# Nanobody design review: host range and adsorption protein

The target was the host range and adsorption protein: MITLKKAGGIGRSLAILWAWERLEKPDDFDDWTEWANHVDRIMDDSELDERLVLSNGEPIGYIAYDFGECIHRIGTIMNISMMVMKPGHKMTREVWSAIRERAVHESCSWVARGQHLPGGHMKTIYTEV

The starting nanobody, numbered sequentially along its chain, was: QVQLVESGGGVVQAGGSLRLSCAASGSTFFFLAMAWYRQAPGNVRRLVAAISLDTGITNYEDSVRGRFTISRDNAENTVSLQMNSLKPEDTAIYYCNVNARNLETKRFEDSWGQGTQVTVSS

Folding the sequences together gives this model.
């Protein structure tokens, strides 16, 4: 059973750790603690809704999102700003279903997320709800 | 504050083994990762091995890969470094490091042990 639960400070801490473990060291930062506090400050300054992805009560992922509109789509969009899966877990159909259900509850027409491409490029993927 | 208790250093001959241990404690901290660093005379402190307390994922400096093994005991918030096939160039002060979230200040912090000497004679 996949559920989304408010992350809190411990949940965000796990997400930051997972992101570091999955990525090479960021170019602008010399160590983990410097980077972690940078991310934490940015998230504190945001109004993102932060959720842990739970599988049968166990944390397996994290998402942070807000809601908005854009010039390319009619209706409200759930904008996922950060999405991190715990190492050893992946974005399954069941995880996407839980995110989609959250978007439906918030009357969104679309879910938008970034996808990293080879060569450091990035695209935005819109999924109709 | 975080308290780190290190043990296990000493003098061994080349080819020998040592096991380092480090226990972290602190009631207002959420421990995320632990590591061993080392510093030889005249050099900067460098990472030797690290382990995630959540996932158990490890990372090793290339020069120790295959010879050193980092392991954890989450019930005791303890990390160990098994050092096999020791070489004179492994001689250094070894420092335990813990990365934690301070639940009172809501900041991520590093804490360091006092260091333990490892000496490998030829």
């Amino acid at each position: 059973m996949i559920t989304l639960k408010k992350a809190g400070g411990i949940g965000r801490s796990l997400a930051i750790l997972w992101a570091w473990e999955r990525l090479e060291k960021p170019d602008d930062f010399d160590d983990w603690t410097e980077w972690a506090n940078h991310v934490d400050r940015i998230m504190d300054d945001s109004e993102l809704d932060e959720r842990l992805v739970l599988s049968n009560g166990e944390p397996i992922g994290y998402i942070a999102y807000d809601f908005g509109e854009c010039i390319h789509r009619i209706g409200t969009i759930m904008n996922i700003s950060m999405m991190v899966m715990k190492p050893g877990h992946k974005m399954t159909r069941e995880v996407w279903s839980a995110i989609r259900e959250r978007a439906v509850h918030e009357s969104c027409s679309w879910v938008a997320r970034g996808q990293h491409l080879p060569g450091g490029h990035m695209k935005t993927i819109y999924t109709e709800v | 504050q975080v308290q780190l208790v290190e043990s296990g250093g000493g003098v061994v001959q080349a080819g020998g083994s040592l096991r380092l241990s480090c226990a972290a404690s602190g009631s207002t901290f959420f421990f995320l990762a632990m590591a061993w660093y080392r510093q030889a005379p005249g050099n900067v402190r460098r990472l030797v091995a690290a382990i995630s307390l959540d996932t158990g994922i490890t990372n090793y400096e290339d020069s120790v890969r295959g010879r050193f093994t980092i392991s954890r005991d989450n019930a005791e918030n303890t990390v160990s470094l098994q050092m096999n096939s020791l070489k004179p160039e492994d001689t250094a002060i070894y420092y335990c490091n813990v990365n934690a979230r301070n639940l009172e200040t809501k900041r991520f912090e590093d804490s360091w042990g006092q260091g333990t000497q490892v000496t490998v004679s030829s």

All structures and binding outcomes below were computed, and none was measured.

## 1. F108S

F108S was predicted to be strongly deleterious. In the parent, this CDR3 ring lay against target S13, I16, W32, A36, N37 and D40. Serine was probably too small to cover that helical surface, and the variant could not be placed reliably on the target.

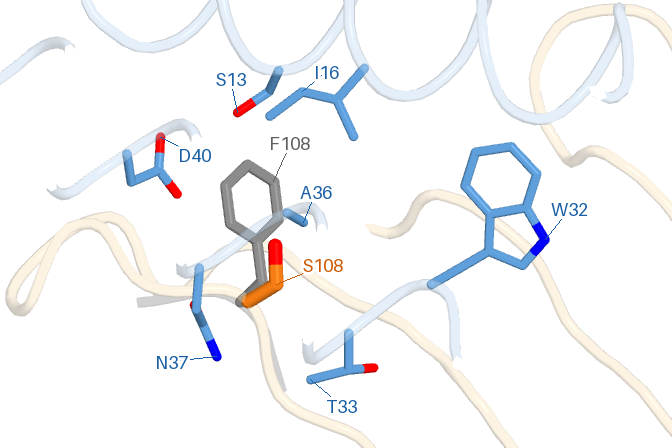
F108S is shown with the old side chain in gray, the new one in orange, and target residues including I16, W32 and A36 in blue. Here and below, any dashes link polar atoms that lie close in one sampled model; only those that persist from model to model count as bonds in the text.

## 2. T55G

T55G, in CDR2, was expected to hurt badly. The threonine had hydrogen-bonded to target E21 and rested against target loop residues K86 and P87. No dependable binding mode emerged, perhaps because glycine removed the side chain and loosened the backbone.

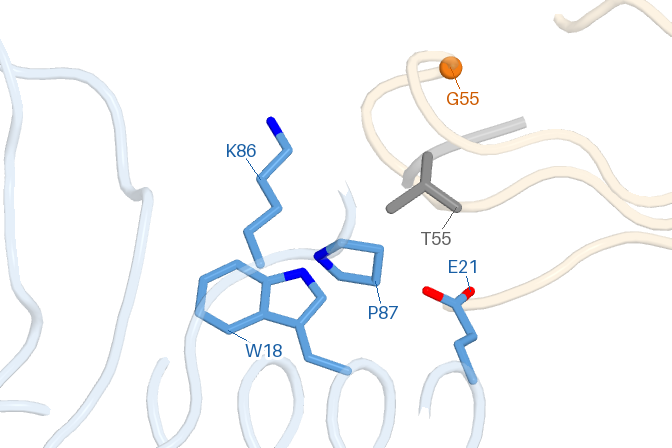
T55G is shown beside target W18, E21, K86 and P87.

## 3. D54Y, I57L, F108L

With D54Y, I57L and F108L, the nanobody was expected to be a much weaker binder. In CDR2, D54 had touched target L14, hydrogen-bonded to W18 and formed a salt bridge with K86, while binder I57 met target P87. The mutations removed both that charge and the aromatic ring at 108. The variant's placement was uncertain, and their effects could not be separated.

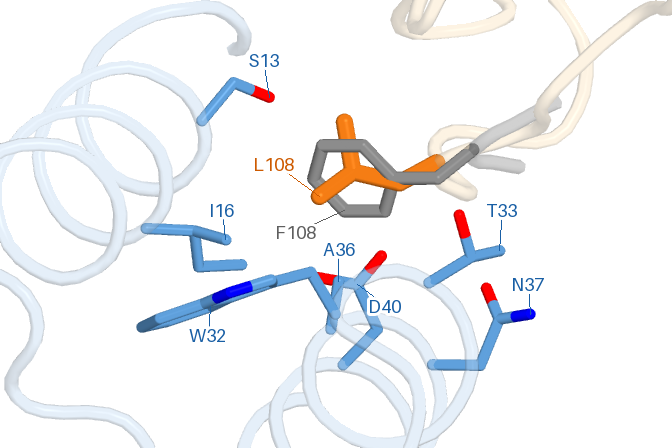
F108L is shown among target residues including I16, W32, A36 and N37.

## 4. D54R, R101S, L103I

D54R, R101S and L103I together were predicted to be highly deleterious, leaving no credible complex. Arginine at 54 may have repelled target K86, and serine could not replace the salt bridge from CDR3 R101 to target D40. Binder L103 had only grazed target I10.

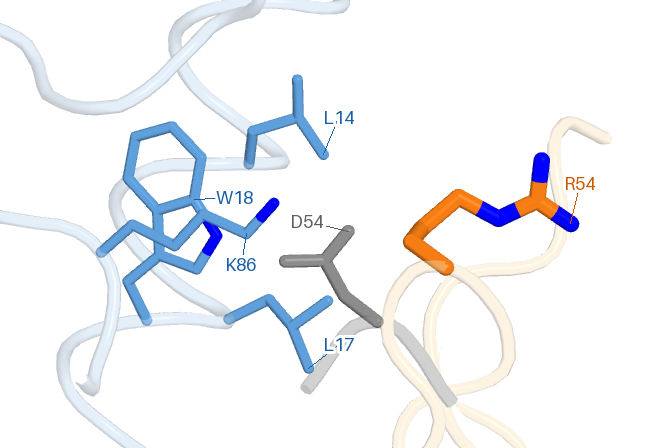
D54R appears with target L14, L17, W18 and K86.

## 5. F30N, D54F

Combining F30N with D54F was expected to hurt severely. In CDR1, F30 had covered hydrophobic target residues I10 and L14, probably poor partners for asparagine. Phenylalanine at 54 could not reproduce aspartate's polar bonds. Either change might explain why no clear binding mode remained.

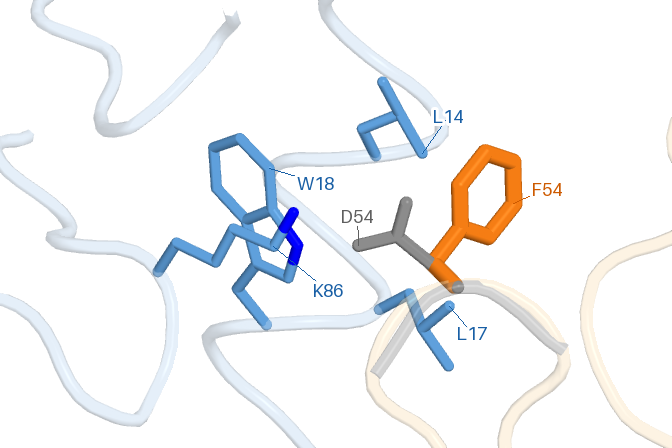
D54F, overlaid on the parent's pose, appears near target L14, L17, W18 and K86.

## 6. R101E

R101E alone was predicted to be strongly deleterious. The mutation replaced the positive partner of target D40 with another acid. Repulsion was a plausible cause, although no trustworthy structure was available to show it.

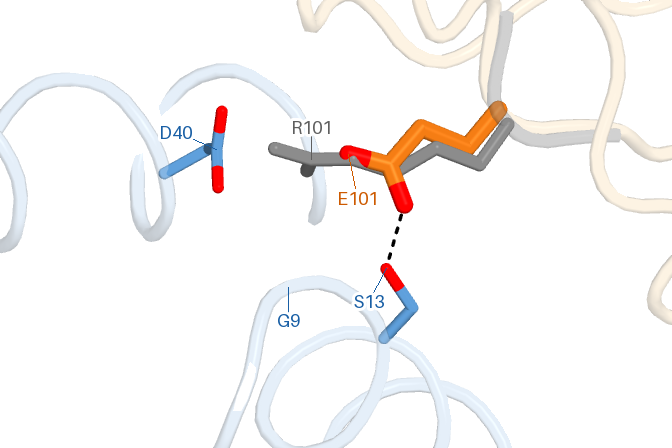
R101E is shown with target G9, S13 and D40.

## 7. F30Y, R101S

The variant carrying F30Y and R101S was expected to be a far weaker binder. It added a hydroxyl to the ring that had faced target I10 and L14, and removed the charge that had paired with target D40. Its position on the target was unresolved, as was each mutation's share of the loss.

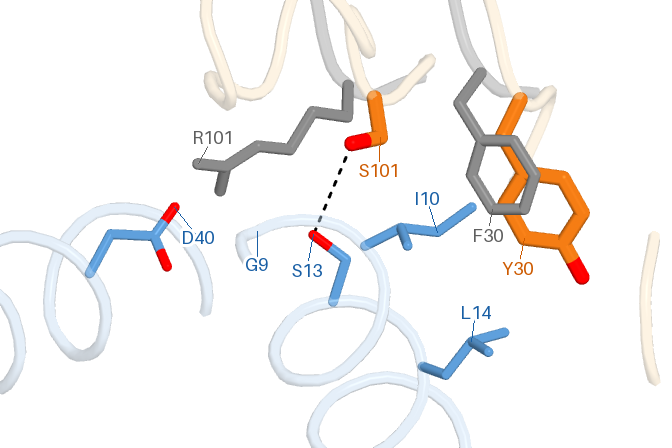
R101S and F30Y appear with target G9, I10, S13, L14 and D40.

## 8. I57S, R101I

I57S with R101I was expected to hurt greatly, and the complex became uncertain. Serine offered less nonpolar surface to target P87, while isoleucine offered target D40 neither a charge nor a side-chain hydrogen bond. Both may have contributed.

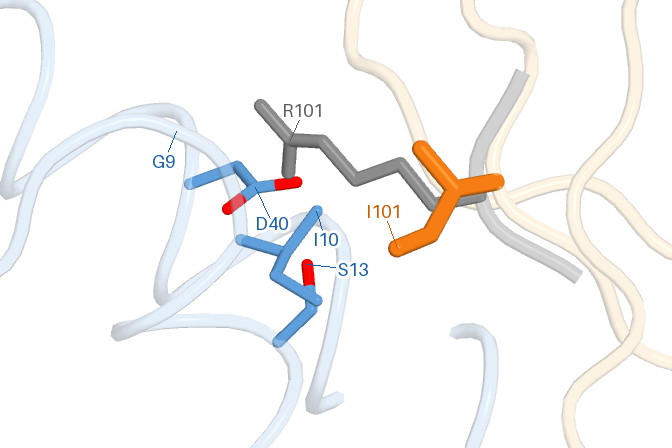
R101I is shown beside target G9, I10, S13 and D40.

## 9. S52V, R107N, F108P

The combination of S52V, R107N and F108P was predicted to be highly deleterious and gave no reliable placement. Valine lacked the hydroxyl with which CDR2 S52 had bonded to target E21. Proline removed the F108 ring and probably disturbed its backbone hydrogen bond to target N37, a residue that binder R107 had only brushed.

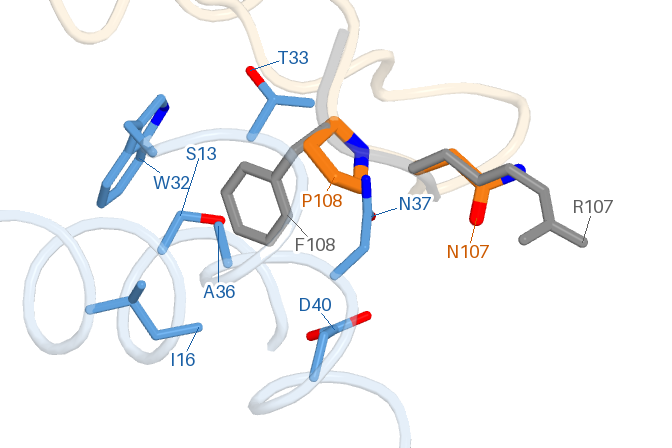
F108P and R107N, overlaid on the parent's pose, appear with target residues including W32, N37 and D40.

## 10. A33K, K106G

With A33K and K106G, the design was expected to be a much stronger binder, and it became the parent. In CDR1, A33 had made no consistent contact, whereas lysine reached target L17 and W32. Its long aliphatic chain plausibly suited those hydrophobic residues. CDR3 position 106 remained only marginally in contact with target D40.

Elsewhere, binder R101 gained a hydrogen bond to the target G9 backbone, and binder D110 settled against target T33. The contacts pointed toward lysine, but neither mutation was tested alone.

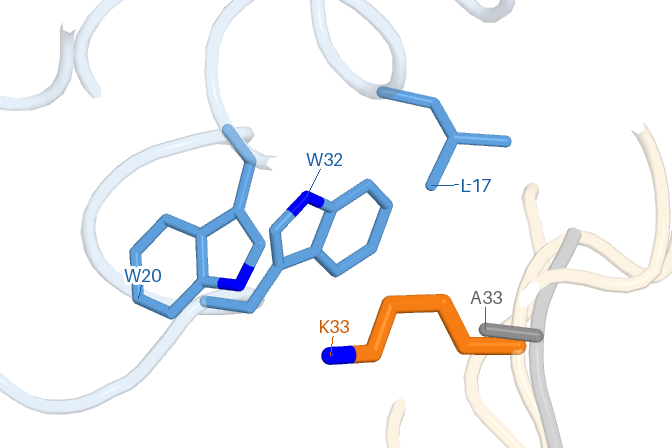
A33K is shown with target L17, W20 and W32.

## 11. D110Y

D110Y, in CDR3, was predicted to be deleterious. Tyrosine removed a negative charge near target D31 and still lay against target T33, but the hydrogen bond to T33 disappeared. Binder K33 also lost contact with target W32. These losses apparently outweighed any relief of repulsion in this parent.

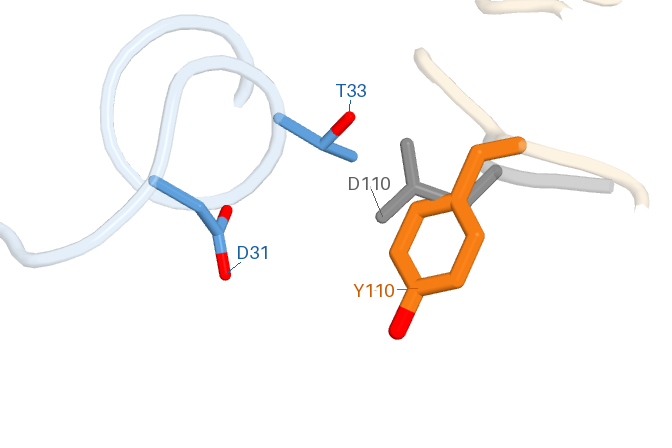
D110Y appears beside target D31 and T33.

## 12. A100F, R101N, D110Y

A100F, R101N and D110Y were together predicted to be beneficial, and all were carried forward. N101 gave up the salt bridge to target D40 but kept hydrogen bonds to the target's G9 backbone and S13. It also fitted against target I10 and S13 and removed a positive charge near target R12. Binder Y110 met target T33 and N37, while F100, like the alanine before it, made no persistent contact.

The nanobody shifted: its framework Y37 hydrogen-bonded to target D31, its K33 reached target W20, and its F30 left target I10, S13 and L14. Since D110Y alone had been unfavorable, the gain presumably depended on one or both accompanying mutations.

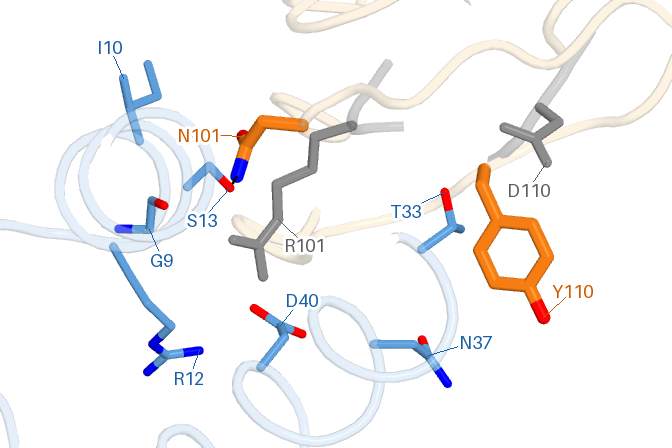
R101N and D110Y appear with target residues including G9, R12, S13, T33 and D40.

## 13. L32N

L32N was expected to hurt substantially. This CDR1 leucine had nestled against target S13 and L17. A polar amide probably suited that partly hydrophobic helix face poorly, and no convincing complex was found.

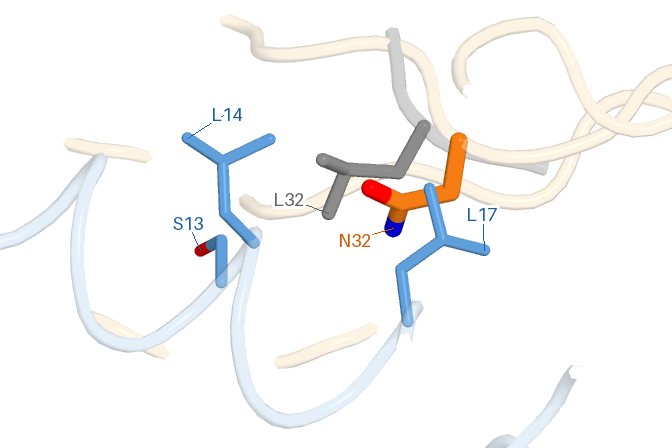
L32N is shown with target S13, L14 and L17.

## 14. L32Q, D54W, F108Y

Introducing L32Q, D54W and F108Y was expected to give a much weaker binder. Glutamine made the contact with target L17 polar, tryptophan added bulk where binder D54 had sat near target E21, and tyrosine extended the ring facing target A36, N37 and D40. With the variant's placement in doubt, the contacts could not single out a cause.

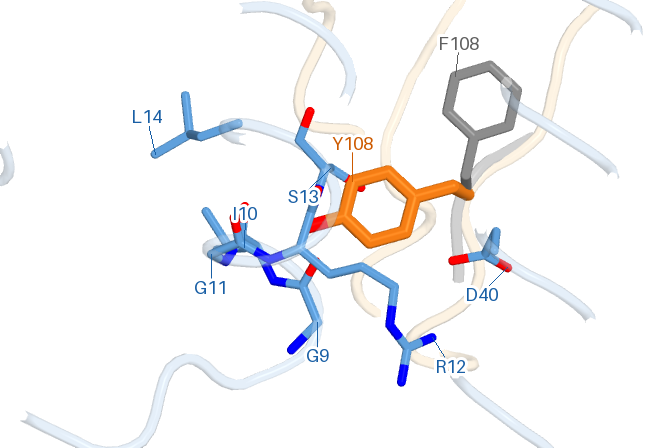
F108Y, overlaid on the parent's pose, appears with target G9 through L14 and D40.

## 15. S52Y

S52Y was predicted to be severely deleterious. Serine had fitted against target E21 and hydrogen-bonded to it. Tyrosine, though it also carries a hydroxyl, was probably too large for that space, and the variant had no well-defined binding mode.

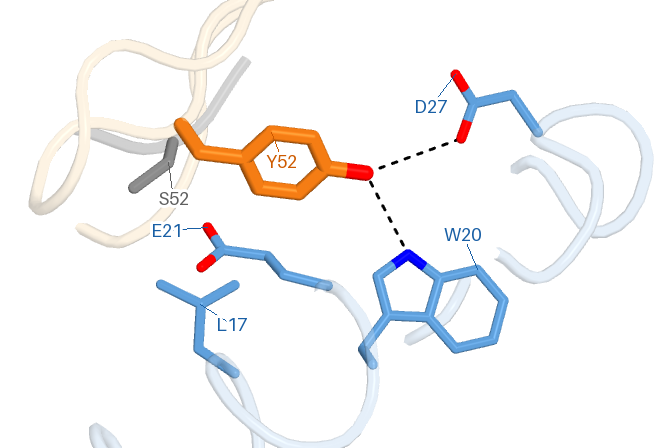
S52Y is shown among target L17, W20, E21 and D27.

## 16. N99S

N99S was expected to help, and the variant became the parent. This CDR3 position exchanged a hydrogen bond to target T33 for hydrogen bonding and packing with target W32. Binder F30 returned to target I10 and L14, and binder K33 moved from target W20 back to W32. Binder A50 and S52 lost packing against target W20 and E21, respectively. The shorter side chain may have let the loops seat better.

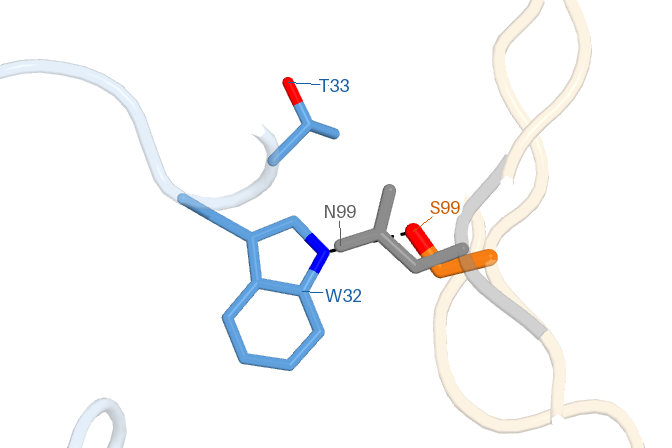
N99S appears with target W32 and T33.

## 17. I57L

I57L was predicted to be about neutral and was not kept. Leucine touched target E21 and P87 just as isoleucine had, suggesting that the position of the branch mattered little here.

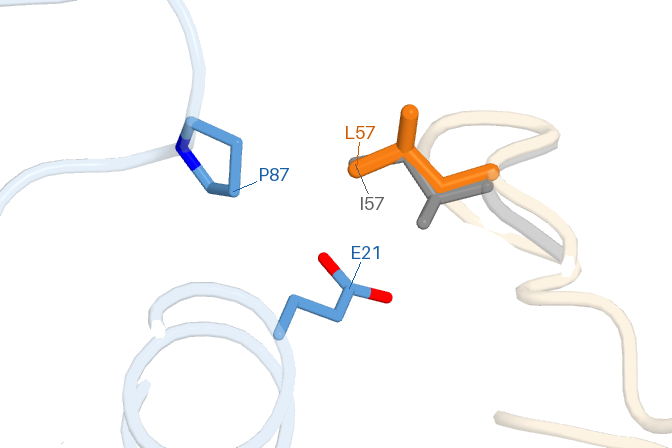
I57L is shown beside target E21 and P87.

## 18. D54T, L103H, Y110L

D54T, L103H and Y110L together were expected to hurt badly. Binder T54 touched target L14 and L17 but lacked the bonds to target W18 and K86 that aspartate made in this parent. Histidine lost leucine's contact with target I10, while binder L110 stayed against target T33.

Binder Y37 also parted from target D31, and binder K33 from target L17. New packing by binder F30, L32 and T55 apparently did not compensate.

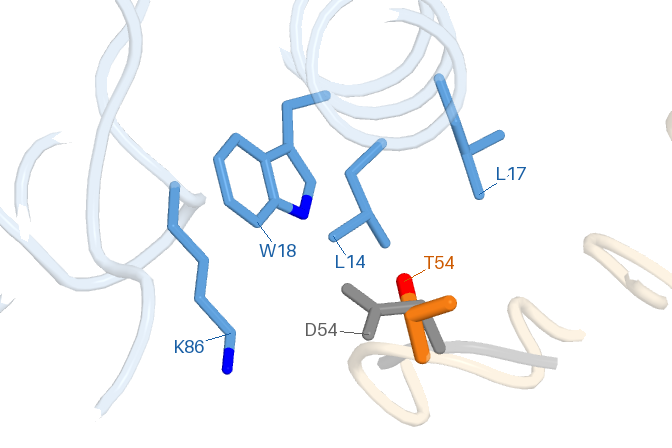
D54T appears with target L14, L17, W18 and K86.

## Final design and target preferences

The best design carried A33K, N99S, A100F, R101N, K106G and D110Y, and was expected to be a much stronger binder than the starting nanobody.

Its sequence was: QVQLVESGGGVVQAGGSLRLSCAASGSTFFFLKMAWYRQAPGNVRRLVAAISLDTGITNYEDSVRGRFTISRDNAENTVSLQMNSLKPEDTAIYYCNVSFNNLETGRFEYSWGQGTQVTVSS

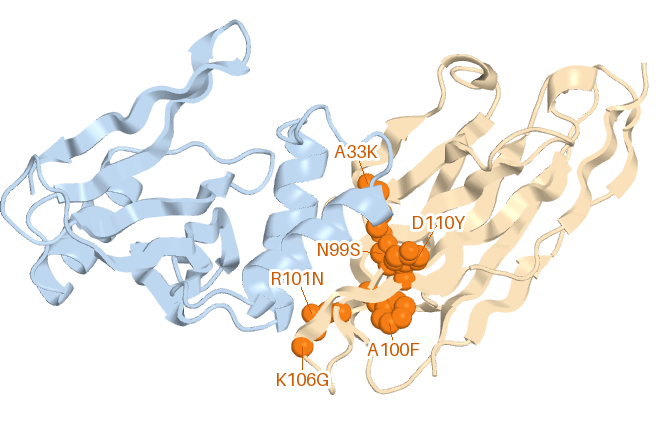
The final complex is shown with the target in pale blue, the binder in pale orange, and side chains changed from the start as orange spheres.

The predictions favored hydrophobic cover over the target's helices: binder F30 and L103 on target I10, binder L32 on target L17, and binder F108 on target W32 and A36. They also favored a long lysine at 33 reaching target L17 and W32, introduced together with glycine at 106.

In CDR2, they favored small hydroxyl-bearing residues at 52 and 55 for target E21, aspartate at 54 for target W18 and K86, and isoleucine or leucine at 57. Position 54, however, was only ever changed alongside others.

In CDR3, they favored serine at 99 beside target W32 and, as a set, F100, a neutral hydrogen-bonding N101 and Y110. In the final model, binder R107 formed salt bridges with target D40 and D44, and framework Y37 bonded to target D31.

The clearest predicted changes to avoid were serine at 108, glycine at 55, a bulky ring at 52, a polar amide at 32, an acid at 101, and D110Y on its own.